# Mutating a minibinder against the clostridial UPF0102 protein N3C_0507

Target, N3C_0507: MINTKEIGSYGENIALEYLLNRGYKLISKNFKSHFGEIDIIVKDKDLICFVEVKTRYNNNFGLPSQSIDKNKQKRIKKASLLFVNKEKLFNFNLRYDVVEIFLNYKDDSYTINHLENAF

Starting minibinder, 76 residues: MKSFKEQLQEAFEAFREKVRKASENDEDPEGFEVEDDDADIAELIADMLAQGPPMSESLIERILEILGIKPVPPEQ

In silico complex, binder last:
Amino acid sequence: MINTKEIGSYGENIALEYLLNRGYKLISKNFKSHFGEIDIIVKDKDLICFVEVKTRYNNNFGLPSQSIDKNKQKRIKKASLLFVNKEKLFNFNLRYDVVEIFLNYKDDSYTINHLENAF
Amino acid sequence: MKSFKEQLQEAFEAFREKVRKASENDEDPEGFEVEDDDADIAELIADMLAQGPPMSESLIERILEILGIKPVPPEQ
Repeated sequence: MINTKEIGSYGENIALEYLLNRGYKLISKNFKSHFGEIDIIVKDKDLICFVEVKTRYNNNFGLPSQSIDKNKQKRIKKASLLFVNKEKLFNFNLRYDVVEIFLNYKDDSYTINHLENAF
Repeated sequence: MKSFKEQLQEAFEAFREKVRKASENDEDPEGFEVEDDDADIAELIADMLAQGPPMSESLIERILEILGIKPVPPEQ
């Protein structure tokens, strides 16, 4: 049983499992800073990927795309610089992804949309 | 033609001057609301530049973007 507060955490766990199954290595989860927060940080060879996870119920395909909040994008990018500096990851390529988790109201199924280089 | 490193140095110096000017206007100039993290960003970038190891072009491009500069590749 998942209460409303736990839906985001459930979606983040789905997204992390998806990324691990795709061959990424987890570096950090729920990195928080005064600049902003980053849900998942993973590595693939010389790439560090900063992932924003969006979880919602899939009640109606074709819902209008939510525009990516530019202020949130900036906060994630600032937080990523802090992370890079702390972890000394200066020689890595950086990528910013979105992973959308669409939960099904009728059962425990879900679909995943991975938007690479989303911002 | 300027290298990414030269572009970064120039952009950072301009950004630091912006932050310095905002702090000198102690009378609360009405246009300083963005300063909440601009000083922290300047300190972070200064620390990154002092580290010494080479930065990837991808990292340099992110820093330039945050400083408000669109990077111009030195060669294609």

The target site has a hydrophobic middle formed by Phe35, Leu81, Leu82, Val84 and Phe90. Around it lie the target's Lys74, Lys77, Lys78 and Lys88, the polar His34 and Asn85, and a loop and strand running from Asn91 to Tyr96. The binder covers this surface with its second and third helices and neighbouring loops.

All structures and outcomes here are computational predictions, not measurements. Each variant is compared with the reference, the best design so far, which is initially the starting binder.

## D37F

Q: Does the D37F variant show enhanced predicted affinity over the reference?

A: No, it is diminished. Binder Asp37, in a loop, rests against target Phe35 and forms a salt bridge with Lys78. Phenylalanine finds no lasting contact, which suggests that a negative charge suits this spot better than an aromatic ring.

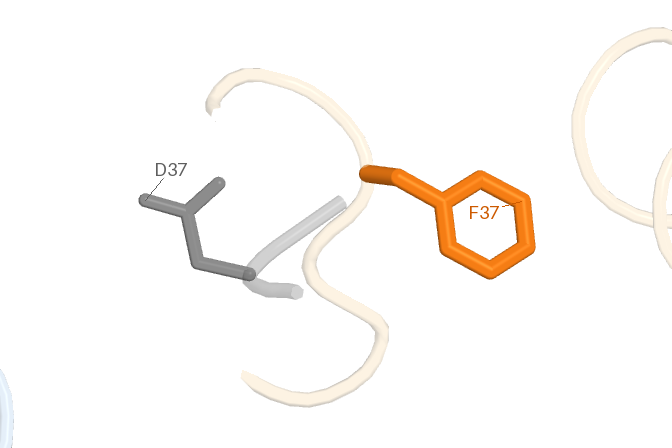
D37F, with the old side chain gray and the new one orange; target residues, blue in close-ups, are too distant to appear here. Here and below, any dashes link polar atoms that lie close in one sampled model; the text counts only contacts that most of the models share.

## D40N/L44R/M48I

Q: Is D40N/L44R/M48I predicted to damage binding?

A: It is; binding suffers greatly, and no reliable pose emerges. In the reference's second helix, Asp40 hydrogen-bonds to target His34, while Leu44 and Met48 cover the patch around target Leu81. A charged arginine probably fits that oily surface poorly, though the mutations cannot be judged separately.

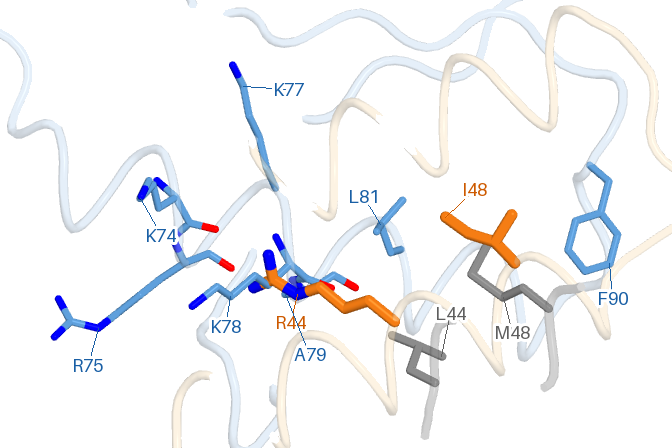
L44R and M48I overlaid on the reference pose, with target residues including Lys78, Leu81 and Phe90.

## P53F/S56K/L59Q

Q: How does P53F/S56K/L59Q change predicted affinity?

A: It probably lowers it. Binder Phe53 adds contact with target Lys88, but binder Lys56 gives up serine's hydrogen bonds to the target backbone at Phe90 and Phe92. In the third helix, Gln59 trades packing against target Val84 and Leu94 for hydrogen bonds. The gains apparently fail to cover the losses.

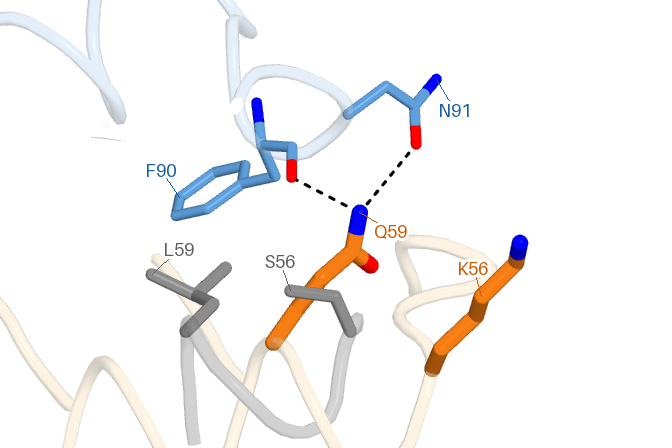
L59Q and S56K with target Phe90 and Asn91.

## D37G/M55N/I63Y

Q: Would D37G/M55N/I63Y be expected to outcompete the reference?

A: No, plausibly it would lose badly. The variant cannot be placed with confidence, so its contacts are unknown. It removes the binder's Asp37 charge and alters Met55 and Ile63, which lie against target Phe90 and Leu81 respectively. Any of these could contribute.

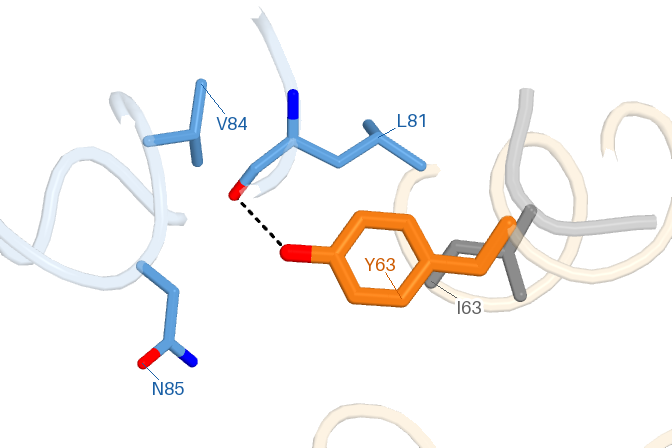
I63Y with target Leu81, Val84 and Asn85.

## M55V/S58G/L59Q

Q: Does M55V/S58G/L59Q enhance modelled affinity?

A: No, it is sharply diminished. Binder Val55 only grazes target Phe90, and Gly58 loses serine's hydrogen bond to the target's Leu94 backbone. Binder Gln59 makes new hydrogen bonds but again leaves target Val84. Smaller or more polar side chains seem to cover this area less well.

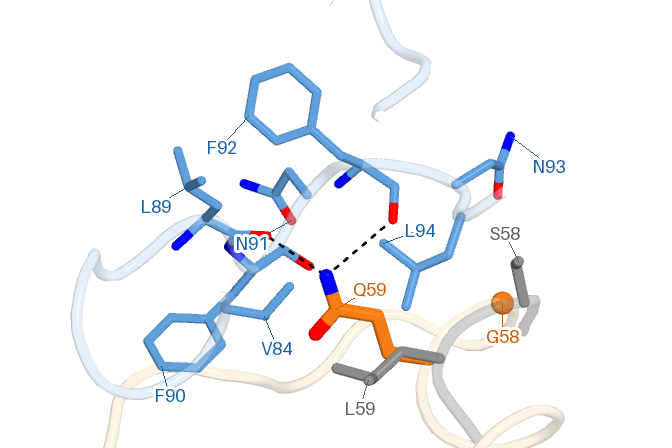
L59Q and S58G with target Val84 and the stretch from Leu89 to Leu94.

## I41Y/M48N/I66E

Q: Does I41Y/M48N/I66E damage computed binding?

A: It does, severely, leaving no dependable pose. The reference's Ile41, Met48 and Ile66 together cover target Phe35, Phe90 and the helix bearing Leu81. Making all three more polar probably sacrifices hydrophobic packing.

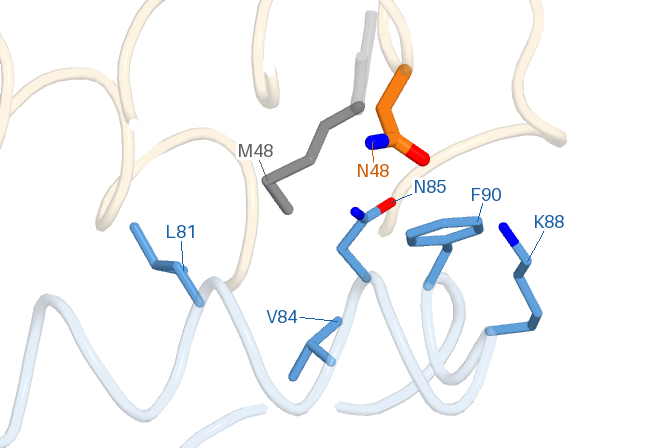
M48N with target Leu81, Val84, Asn85, Lys88 and Phe90.

## I41L

Q: How does I41L change predicted affinity?

A: It probably raises it, and this variant becomes the reference. Binder Leu41, in the second helix, touches target Phe35 and Lys78 just as isoleucine does, so the contacts do not explain the gain. Leucine branches farther from the backbone and may fit more comfortably.

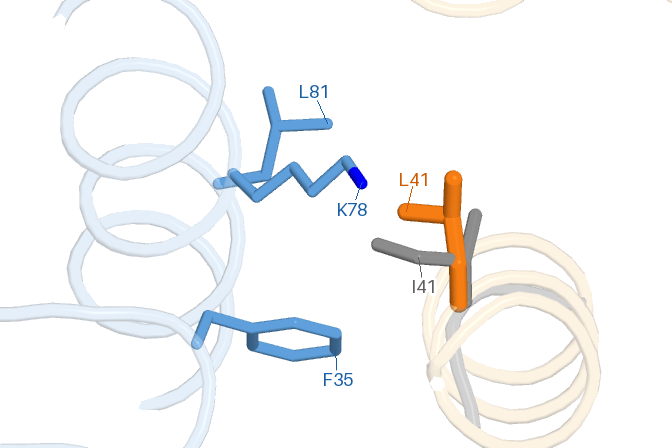
I41L with target Phe35, Lys78 and Leu81.

## D37Y/L41I/D47Q

Q: Would D37Y/L41I/D47Q be expected to outcompete the reference?

A: No, it would plausibly fall far behind. Binder Tyr37 lies against target His34 and Phe35 but cannot form the salt bridge to Lys78. Binder Gln47 keeps the hydrogen bond to target Asn85. The missing salt bridge and the reversal of I41L are both likely costs.

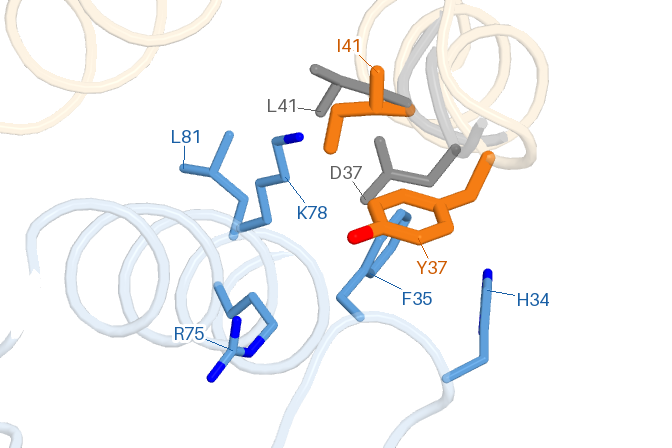
L41I and D37Y with target residues including His34, Phe35 and Lys78.

## E35D/D37S/L44M

Q: Does E35D/D37S/L44M show enhanced predicted affinity?

A: No, it is greatly diminished. The reference's loop pairs Glu35 with target Lys74 and Lys78, and Asp37 with Lys78. These salt bridges all disappear, and binder Met44 lacks leucine's contact with target Asn85. Lost charge pairing is a reasonable explanation, but no mutation is isolated.

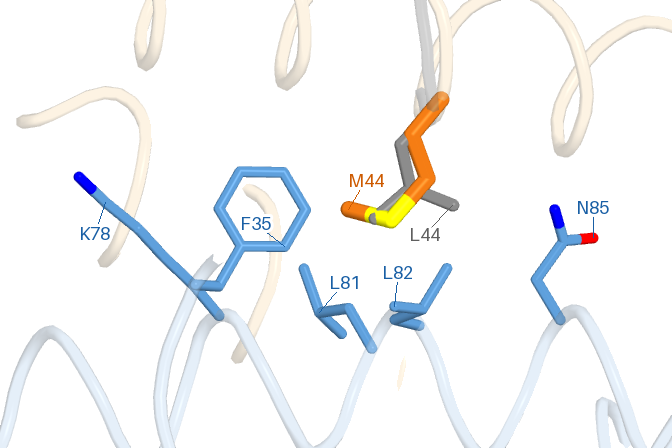
L44M with target Phe35, Lys78, Leu81, Leu82 and Asn85.

## L44W/M55F/S56M

Q: Is L44W/M55F/S56M predicted to damage binding?

A: It is; binding suffers heavily, and the pose becomes uncertain. Tryptophan may be too bulky for the space binder Leu44 fills among target Phe35, Leu81 and Leu82. Binder Met56 also lacks serine's hydrogen-bonding hydroxyl, while the effect of M55F is unclear.

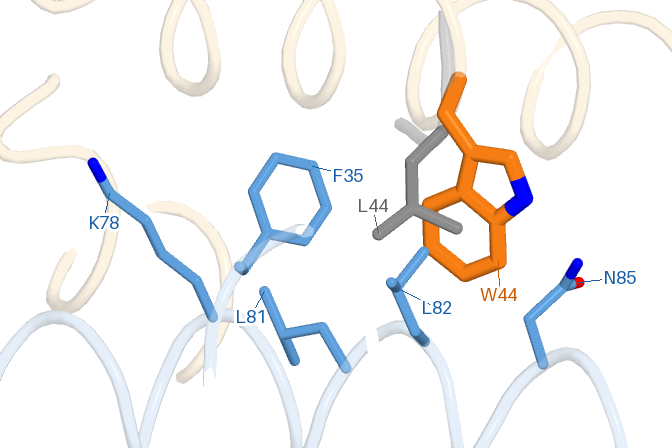
L44W with target residues including Phe35, Leu81 and Leu82.

## S58N/E61V/R62Q

Q: How does S58N/E61V/R62Q change modelled affinity?

A: It probably raises it, and these third-helix mutations join I41L in the reference. Binder Arg62 holds a positive charge near target Lys77, whereas Gln62 hydrogen-bonds to that lysine and still touches target Leu94 and Tyr96. Binder Asn58 preserves serine's contacts, and position 61 has no stable contact either way. Relief of repulsion is the likeliest reason, although R62Q is not tested alone.

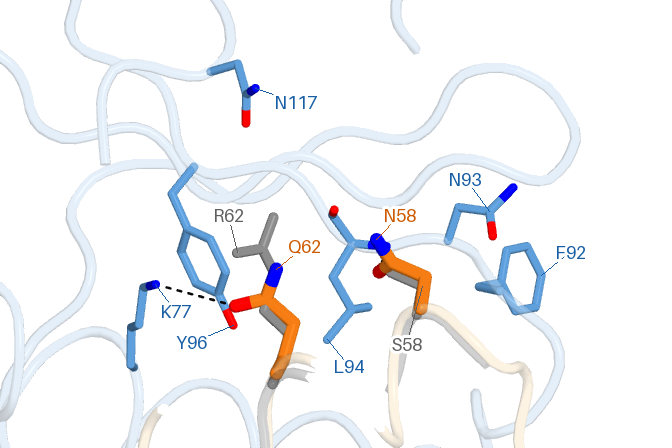
R62Q and S58N with target residues including Lys77, Asn93, Leu94 and Tyr96.

## D26E

Q: Would D26E be expected to outcompete the reference?

A: Plausibly not; they look evenly matched, and the reference stays. Neither acid at this binder loop position engages the target, so the extra length appears unimportant.

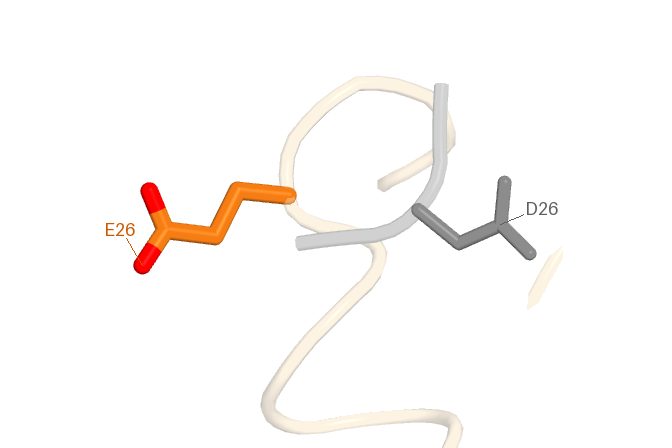
D26E, with no target residue near enough to draw.

## I66T

Q: Does I66T enhance computed affinity?

A: No, it is comparable, and isoleucine is retained. Binder Thr66 keeps contact with target Leu81 but loses Lys77. This third-helix position seems to tolerate a smaller, similarly branched side chain.

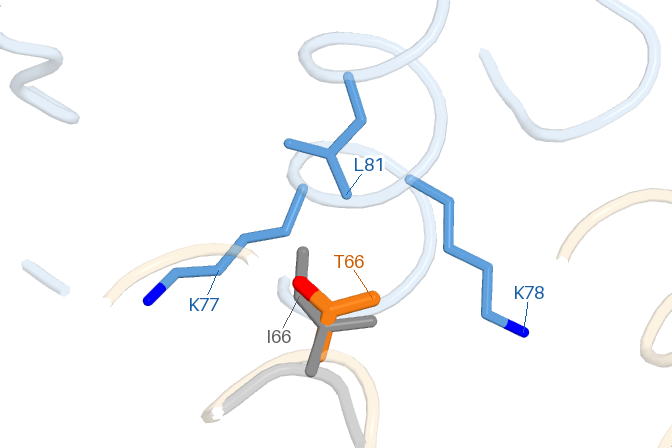
I66T with target Lys77, Lys78 and Leu81.

## E35D

Q: Does E35D damage predicted binding?

A: It doesn't; binding is stable, and the reference is unchanged. The shorter binder Asp35 pairs with target Lys78 but no longer reaches Lys74, so that bridge appears dispensable. The earlier loss with E35D/D37S/L44M therefore probably reflects the other mutations or their combination.

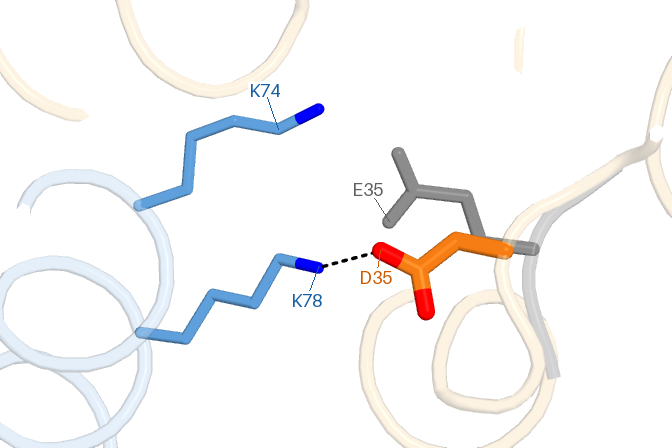
E35D with target Lys74 and Lys78.

## N25G

Q: How does N25G change predicted affinity?

A: It probably leaves it unchanged, and is not adopted. Binder Asn25 sits in a loop without persistent target contact, and glycine adds none.

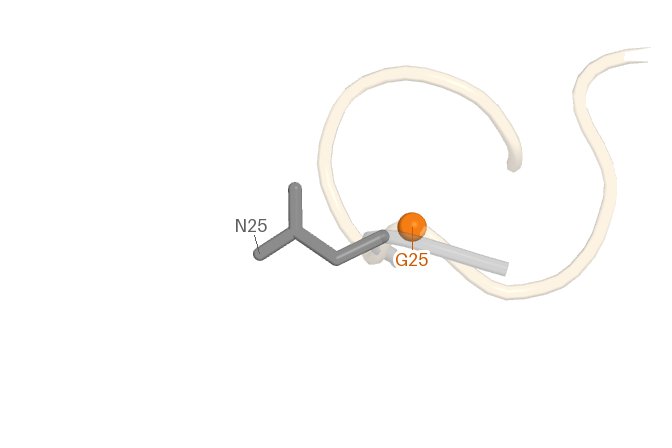
N25G, with no target residue within drawing range.

## M48R

Q: Would M48R be expected to outcompete the reference?

A: No, plausibly it would lose by a wide margin. Binder Met48 spans target Leu81, Asn85 and Phe90, while arginine retains only Phe90. The binder shifts, and its Asp38 replaces Asp37 as a partner for target Lys78. This single mutation suggests that the hydrophobic middle accommodates a positive charge poorly.

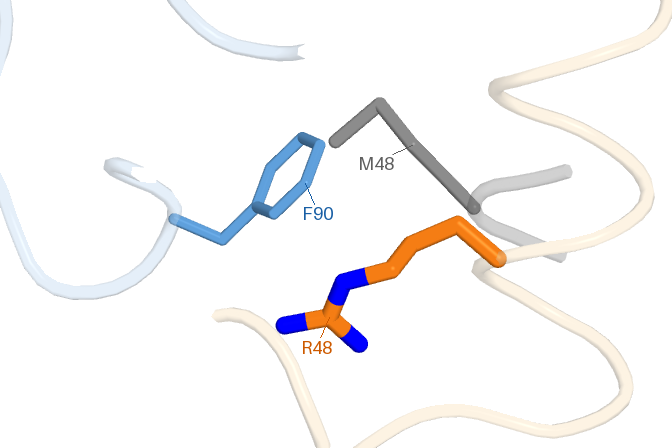
M48R with target Phe90, the old binder overlaid on the new pose.

## I41L/S58N/E61V/R62Q

The best design overall carries these four mutations and is predicted to bind better than the start: MKSFKEQLQEAFEAFREKVRKASENDEDPEGFEVEDDDADLAELIADMLAQGPPMSENLIVQILEILGIKPVPPEQ

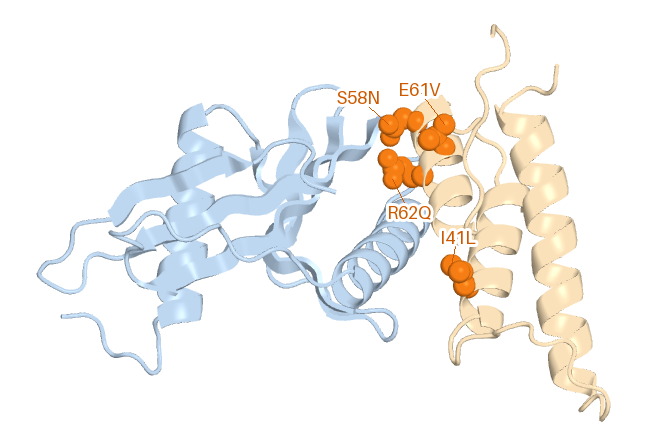
The final complex, with the target pale blue, the binder pale orange and the mutated side chains as orange spheres.

## What this target wants from a binder

The predictions favor a hydrophobic centre of binder Leu41, Leu44, Met48, Leu59 and Ile63, covering target Phe35, Leu81 and Phe90. Single mutations support leucine over isoleucine at 41 and methionine over arginine at 48. Evidence for the others comes from contacts and combined mutations.

Around that centre, they favor binder Asp37 facing target Lys78, with either acid at binder position 35. Binder Ser56 and Asn58 supply hydrogen bonds to the target backbone, and a neutral, polar Gln62 appears to suit target Lys77. Binder positions 25, 26 and 66 tolerate the single mutations tried.

The computed results argue against losing the acid at binder position 37 or placing arginine at 48. More tentatively, they discourage bulky or polar replacements in the centre, long side chains at 56, and a positive charge beside target Lys77.